Interviewer: The target is a capsular biosynthesis protein: MRVALLEHYGGTWMDATILLTDEIPQEILNSDFFVFHNSLGEIDNPVLYPVWFIHAKQHNRTICEIRNVLFAYWKRNNHVPEYLFSNIVITQIMRSSPEVEKKMPYLNSDYSEYLVRVLGDRFTEEKFNWIKRLTGIHKLTYKLEPSIDKEETVYHYLVRNL

The starting minibinder is: MIVIEVRREARDVVVVRIREGGRSAVIRAKRDRSRGFPYLHPHFEIESAEAVELFRRLDPRALRRLARAVLRAFAAQ

Here is the predicted structure of the unmutated complex.
């Protein structure tokens, strides 16, 4: 669904779990195609490019190819073989198209996935400011551990103030 | 020039020292394989303002070099 909409209209897809603490960088908005890069994933990790944030211009060649592969698979199988299937497809297409990656801005998904890992930690303004200095785009989660349900946590700060 | 030193501190913790000129910072890469995604993958913990600034200056080549060094350190016995 998200890939078809992006191909047809162009624009930026963001999962509902994304928190913005700053404007989306112009280098992303000006790019033909953009996904974050998993820097600390193993080099042989089949998911090198997360799908929770995708930017593409209308009819971008890369987003078209991704859409075509996903739809061809769904037409034949009526099933998603695993929950990371679209991530694997994108990774394989990017590996076969090194010129796309070279032109794409390089932004590290590890920075975007830091806040989610500390939701249950005690909040300090200093550490929160460090996190915001690394990135303005934060991927959070709906899957919350009971440990975050405490008053002094980063989670409670975000719910009350953002 | 950026110098990166990586040393395994524990089974699931790698210490990274980054130096540039007279500045240095320590960062830890941690994973928790007893938990599911996203915790089973290594991630960096921010420990100082200097670490943030040095980390922001790493270009893609340096980041890939760092990632490989961290993975090798986790694989070491």
């Amino acid at each position: 669904m998200r890939v078809a909409l992006l191909e047809h209209y162009g624009g930026t897809w963001m999962d509902a779990t994304i928190l913005l603490t700053d404007e989306i960088p112009q280098e992303i908005l000006n790019s033909d195609f953009f996904v974050f890069h998993n820097s600390l994933g193993e080099i042989d990790n089949p998911v090198l490019y997360p799908v929770w944030f995708i930017h593409a211009k209308q009819h971008n060649r890369t987003i078209c190819e991704i859409r075509n592969v996903l739809f061809a698979y769904w037409k034949r199988n009526n099933h998603v073989p695993e929950y990371l299937f679209s991530n694997i497809v994108i990774t394989q297409i990017m590996r076969s198209s090194p010129e796309v990656e070279k032109k794409m801005p390089y932004l590290n998904s590890d920075y975007s996935e830091y806040l989610v890992r500390v939701l249950g930690d005690r909040f300090t303004e200093e550490k929160f400011n460090w996190i915001k200095r690394l990135t303005g785009i934060h991927k959070l989660t709906y899957k919350l551990e009971p440990s975050i349900d405490k008053e002094e946590t980063v989670y409670h700060y975000l719910v009350r103030n953002l | 020039m950026i110098v990166i030193e990586v040393r395994r501190e524990a089974r699931d913790v790698v210490v990274v020292r980054i130096r540039e000129g007279g500045r240095s910072a320590v960062i830890r890469a941690k994973r928790d394989r007893s938990r599911g995604f996203p915790y089973l993958h290594p991630h960096f913990e921010i420990e100082s303002a200097e670490a943030v600034e040095l980390f922001r200056r790493l270009d893609p080549r340096a980041l890939r070099r760092l990632a490989r060094a961290v993975l090798r350190a986790f694989a070491a016995q």

Every structure and binding outcome here is predicted, and none is measured.

The binder's His43 hydrogen-bonds to target Arg117, and its Leu71 rests on target Glu42 and Ile43. Will His43 to Phe with Leu71 to Arg strengthen predicted binding?

Designer: No, it stays about as strong, so neither edit is kept. Phe43 touches target Arg117 without the hydrogen bond, while Arg71 bonds to the backbone of target Ser39. The pose shifts and a salt bridge to target Glu145 disappears, so gains and losses may cancel.

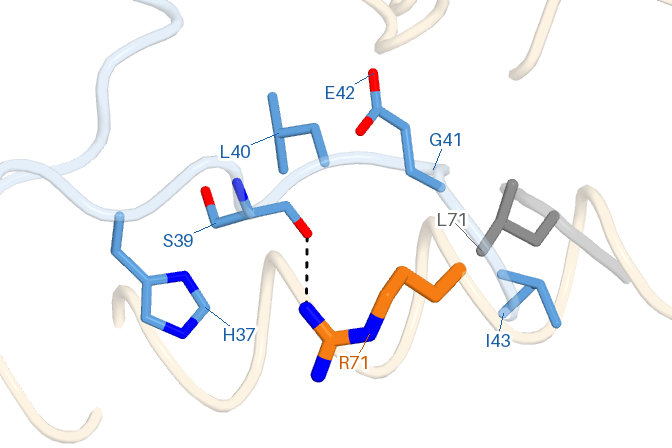
Leu71 to Arg near target Ser39, Glu42 and Ile43, with the old side chain gray, the new one orange and target residues blue. Dashes in these pictures mark polar contacts in a single prediction; a bond that most other predictions lack is treated as absent in the text.

Interviewer: Binder Glu45 grazes target Tyr114. After Glu45 to Trp, is modelled binding more or less avid?

Designer: Apparently neither, so Glu45 stays. The indole lies against target Tyr114 and Val118, but a backbone hydrogen bond to target Arg117 is lost as another forms to target Asp110, perhaps leaving little net gain.

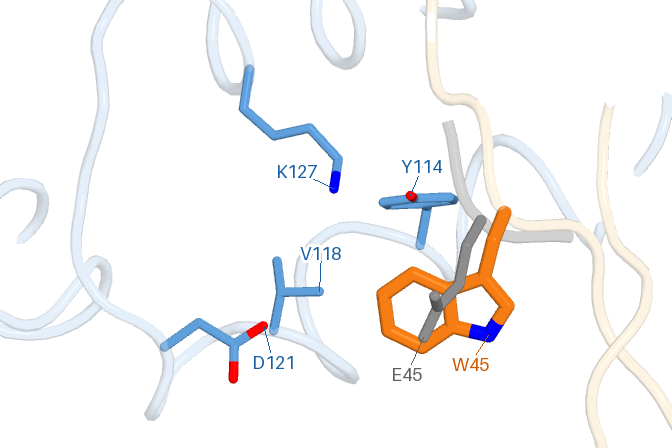
Glu45 to Trp beside target Tyr114 and Val118.

Interviewer: Binder Ile46 contacts target Tyr114 and Leu134, with a backbone hydrogen bond to the tyrosine. True or false: Ile46 to Glu with Glu45 to Ser is predicted to bind less tightly than the running best.

Designer: True, and the variant has no reliable placement. A charge in that hydrophobic patch is a likely cause, though the serine could contribute.

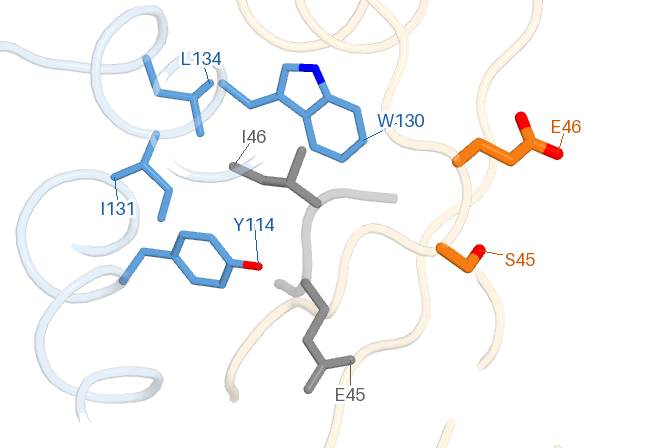
Ile46 to Glu and Glu45 to Ser, overlaid on the earlier pose near target Tyr114 and Leu134.

Interviewer: Binder Glu53 forms a salt bridge with target Arg133. Might Glu53 to Arg make a weaker binder in the predictions?

Designer: Yes, a weaker one is expected, with no clear docking position. Two positive charges facing each other probably turn attraction into repulsion.

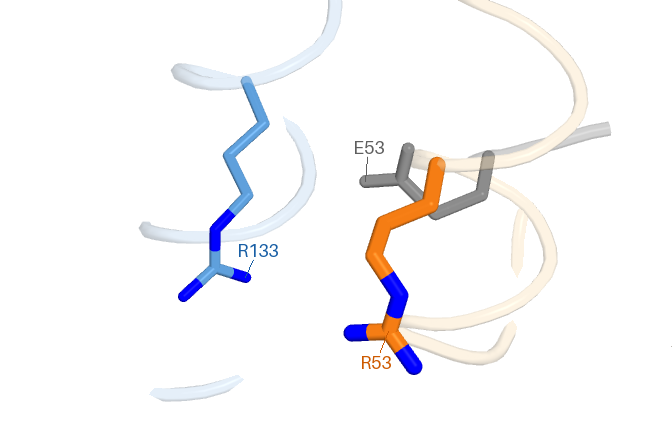
Glu53 to Arg beside target Arg133.

Interviewer: Binder Ser48 only brushes target Trp130. For Ser48 to Leu, which way does computed binding move?

Designer: Downward, and the pose becomes uncertain. So light a contact doesn't explain that; the loop may need a small or polar residue.

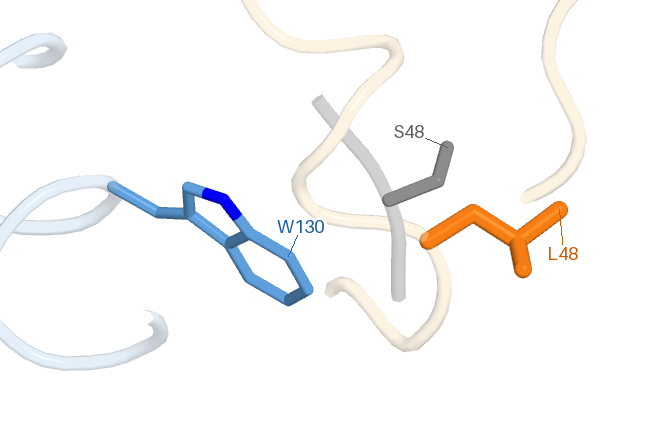
Ser48 to Leu, overlaid on the earlier pose near target Trp130.

Interviewer: Binder Phe55 sits against target Tyr111 and Leu134, and binder Leu71 against target Glu42 and Ile43. Will Phe55 to Tyr with Leu71 to Phe give stronger predicted engagement?

Designer: No, about the same, so the running best stands. Tyr55 hydrogen-bonds to target Asp110 but gives up target Leu134 and a backbone bond to target Tyr111. Phe71 keeps only target Ile43. It looks like an even trade.

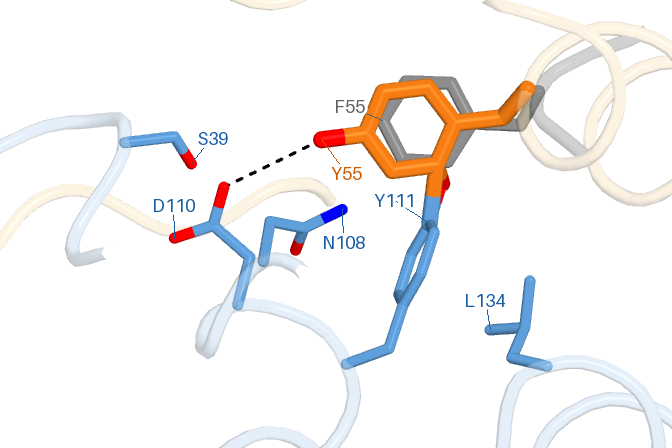
Phe55 to Tyr among target Asp110, Tyr111 and Leu134.

Interviewer: Pro60 and Leu63, in the binder's second helix, both touch target Tyr106. After Pro60 to Ala and Leu63 to Lys, is expected binding more or less avid?

Designer: It looks unchanged, and neither is adopted. Both new residues still reach that tyrosine, the lysine presumably through its hydrocarbon stem. Elsewhere, added packing may offset lost polar links to target Arg117 and Glu145.

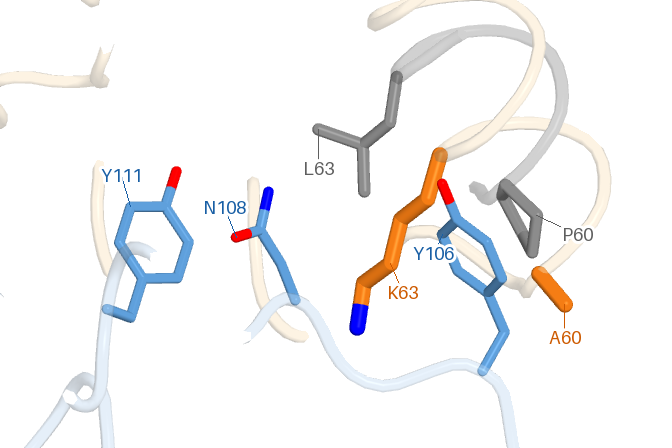
Pro60 to Ala and Leu63 to Lys near target Tyr106, Asn108 and Tyr111.

Interviewer: Val52, in the binder's first helix, nestles among target Trp130, Arg133 and Leu134. True or false: Val52 to Leu loosens predicted binding.

Designer: True, and no dependable pose emerges. Leucine is also hydrophobic but reaches farther, which suggests a site with little spare room.

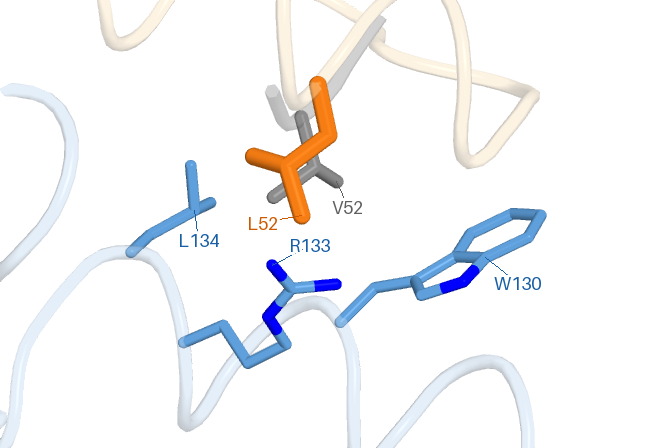
Val52 to Leu among target Trp130, Arg133 and Leu134.

Interviewer: Binder Arg64 makes a salt bridge with target Glu101. Could you tell me whether Arg64 to Asn weakens modelled binding?

Designer: Yes, it does, leaving the binder's placement in doubt. Short, neutral asparagine cannot replace that charge pair, which probably explains the loss.

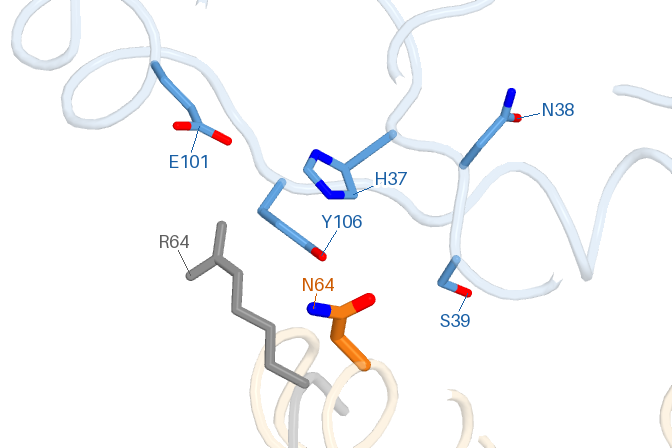
Arg64 to Asn with target Glu101 and Tyr106.

Interviewer: Binder Arg56 lies against target Arg133, despite their like charges, and hydrogen-bonds to its backbone. For Arg56 to Lys, what is the predicted direction?

Designer: No change, so Arg56 stays. Lysine keeps both the bond and the charge proximity, and also touches target Leu134. Either long, positive side chain seems to serve.

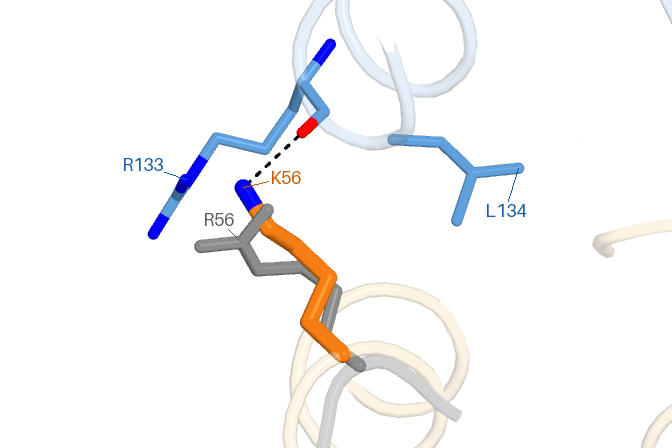
Arg56 to Lys beside target Arg133 and Leu134.

Interviewer: His41, on the binder's fourth strand, skims target Asn45 and Arg117. Will His41 to Tyr make computed binding stronger?

Designer: No, about as strong, and it isn't kept. Tyr41 settles against target Asn45 and binder Ala49 meets target Trp130, but binder Tyr39 leaves target Arg117, possibly evening things out.

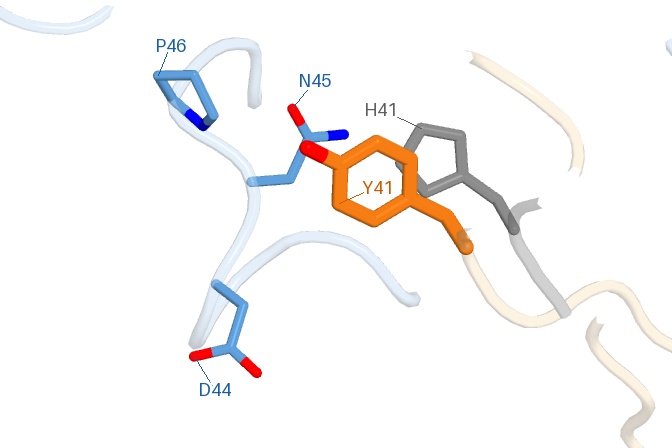
His41 to Tyr near target Asp44, Asn45 and Pro46.

Interviewer: Binder Phe44 leans on target Leu40, and binder Leu63 on target Tyr106. After Phe44 to Tyr and Leu63 to Tyr, is predicted binding more or less avid?

Designer: Far more avid, it seems, and this variant becomes the running best. Tyr44 holds on to target Leu40. Tyr63 spreads over target Asn108, Asp110 and Tyr111, hydrogen-bonding to the aspartate. Binder Glu47 gains a salt bridge with target Lys127, although binder His43 loses its hydrogen bond. A ring bearing a hydroxyl plausibly suits this partly polar surface, but neither edit can be credited alone.

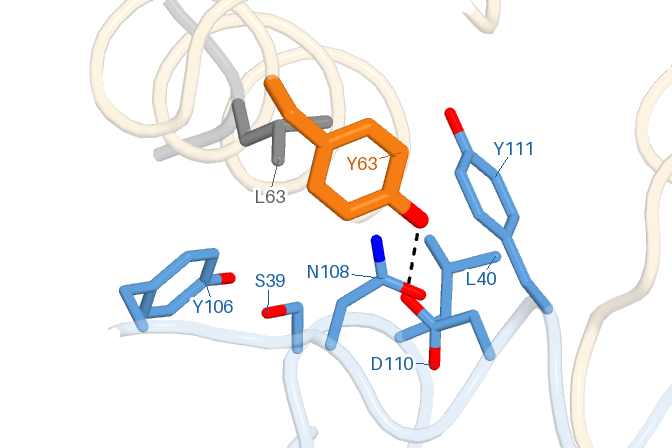
Leu63 to Tyr among target Tyr106, Asn108, Asp110 and Tyr111.

Interviewer: In that design, binder Ala67 touches target Ser39. True or false: Ala67 to Phe is expected to bind less tightly than the running best.

Designer: True, far less tightly. Phe67 contacts target Ser39 and Leu40, while binder Leu71 loses its hold on that leucine. The bulky ring may crowd a spot where the helix needs to sit close.

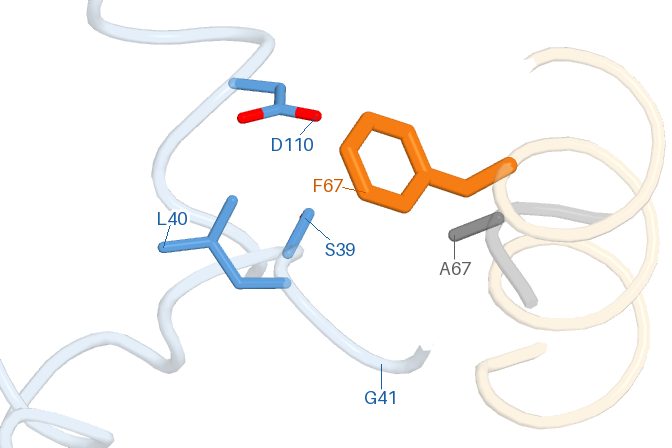
Ala67 to Phe beside target Ser39 and Leu40.

Interviewer: Binder Phe37 scarcely reaches target Glu113, and binder Leu71 now rests on target Leu40 and Ile43. Might Phe37 to Asp with Leu71 to Ala weaken predicted binding?

Designer: Yes, greatly. Asp37 finds no lasting partner, Ala71 merely grazes target Gly41, and binder Pro38 and Tyr39 lose contacts with target Arg117. Reduced hydrophobic packing is a plausible cause, but either edit could be responsible.

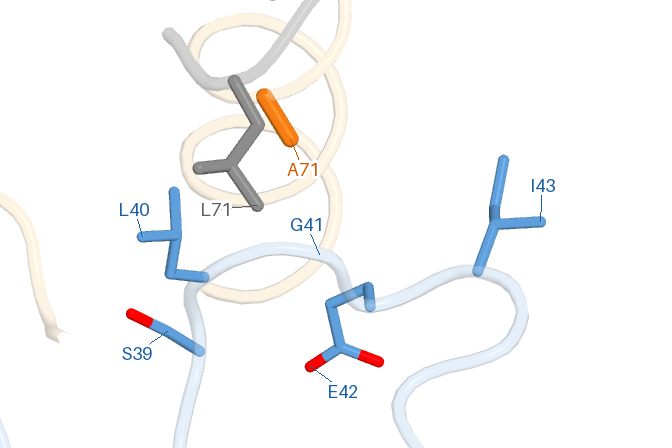
Leu71 to Ala near target Leu40, Gly41 and Ile43.

Interviewer: Binder Pro60 sits against target Tyr106. For Pro60 to Trp, which way does modelled binding go?

Designer: Downward. Trp60 still meets the tyrosine, but binder Arg64 no longer does, and the salt bridge to target Lys127 disappears. Alanine is tolerated here in an earlier pair of edits, so bulk is the likelier problem.

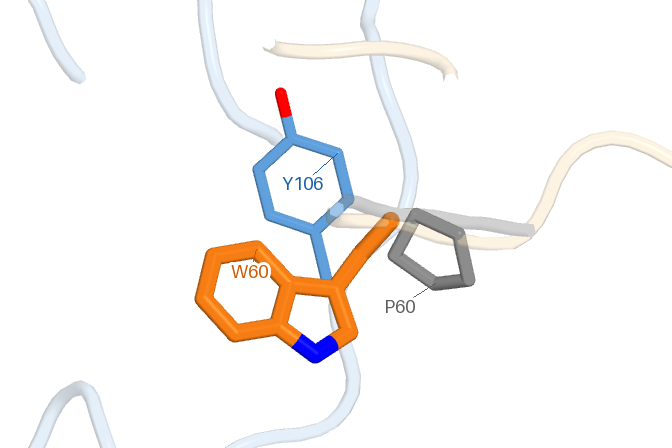
Pro60 to Trp beside target Tyr106.

Interviewer: Pro42, on the binder's fourth strand, makes only glancing contact with target Leu40 and Arg117. Will Pro42 to Met strengthen predicted engagement?

Designer: Yes, and the edit is kept. Met42 fits against target Leu40 and Asp110, with a backbone hydrogen bond to target Arg117. The pose shifts: binder Phe37 and Tyr39 meet target Pro46 and Val47, and binder Tyr44 hydrogen-bonds to target Ser39. Binder Pro38 and Tyr39 lose contacts with target Arg117, and binder Tyr63 its bond to target Asp110. Methionine may fill space that proline cannot reach, while letting the strand relax.

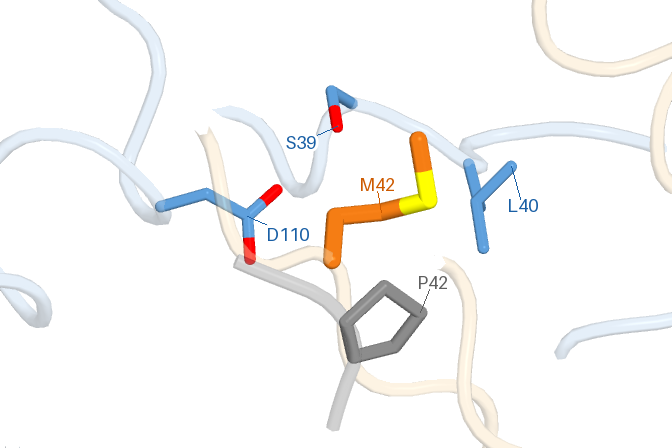
Pro42 to Met near target Ser39, Leu40 and Asp110.

Interviewer: Which design comes out best overall?

Designer: The one carrying Pro42 to Met, Phe44 to Tyr and Leu63 to Tyr, predicted to bind far better than the start: MIVIEVRREARDVVVVRIREGGRSAVIRAKRDRSRGFPYLHMHYEIESAEAVELFRRLDPRAYRRLARAVLRAFAAQ

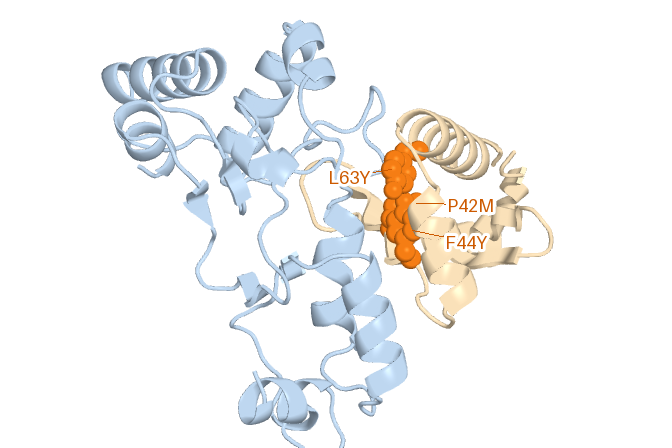
The final complex, with the target pale blue, the binder pale orange and side chains that differ from the start as orange spheres.

Interviewer: What does this target want from a binder?

Designer: The predictions favor methionine at binder position 42, against target Leu40, and tyrosines together at 44 and 63, offering both packing and hydrogen bonds around target Ser39, Asn108 and Tyr111. They favor hydrophobic Ile46, Val52 and Phe55 over the patch formed by target Tyr111, Tyr114, Trp130 and Leu134, with binder Glu47 and Glu53 pairing with target Lys127 and Arg133. Binder Arg64 seems worth keeping, although its salt bridge is absent from the final pose, and position 56 accepts arginine or lysine.

On the binder, they disfavor extra bulk at 48, 52, 60 and 67, and a positive charge at 53. Less certainly, because those edits come in pairs, they also disfavor acids at 37 and 46 and a very small side chain at 71.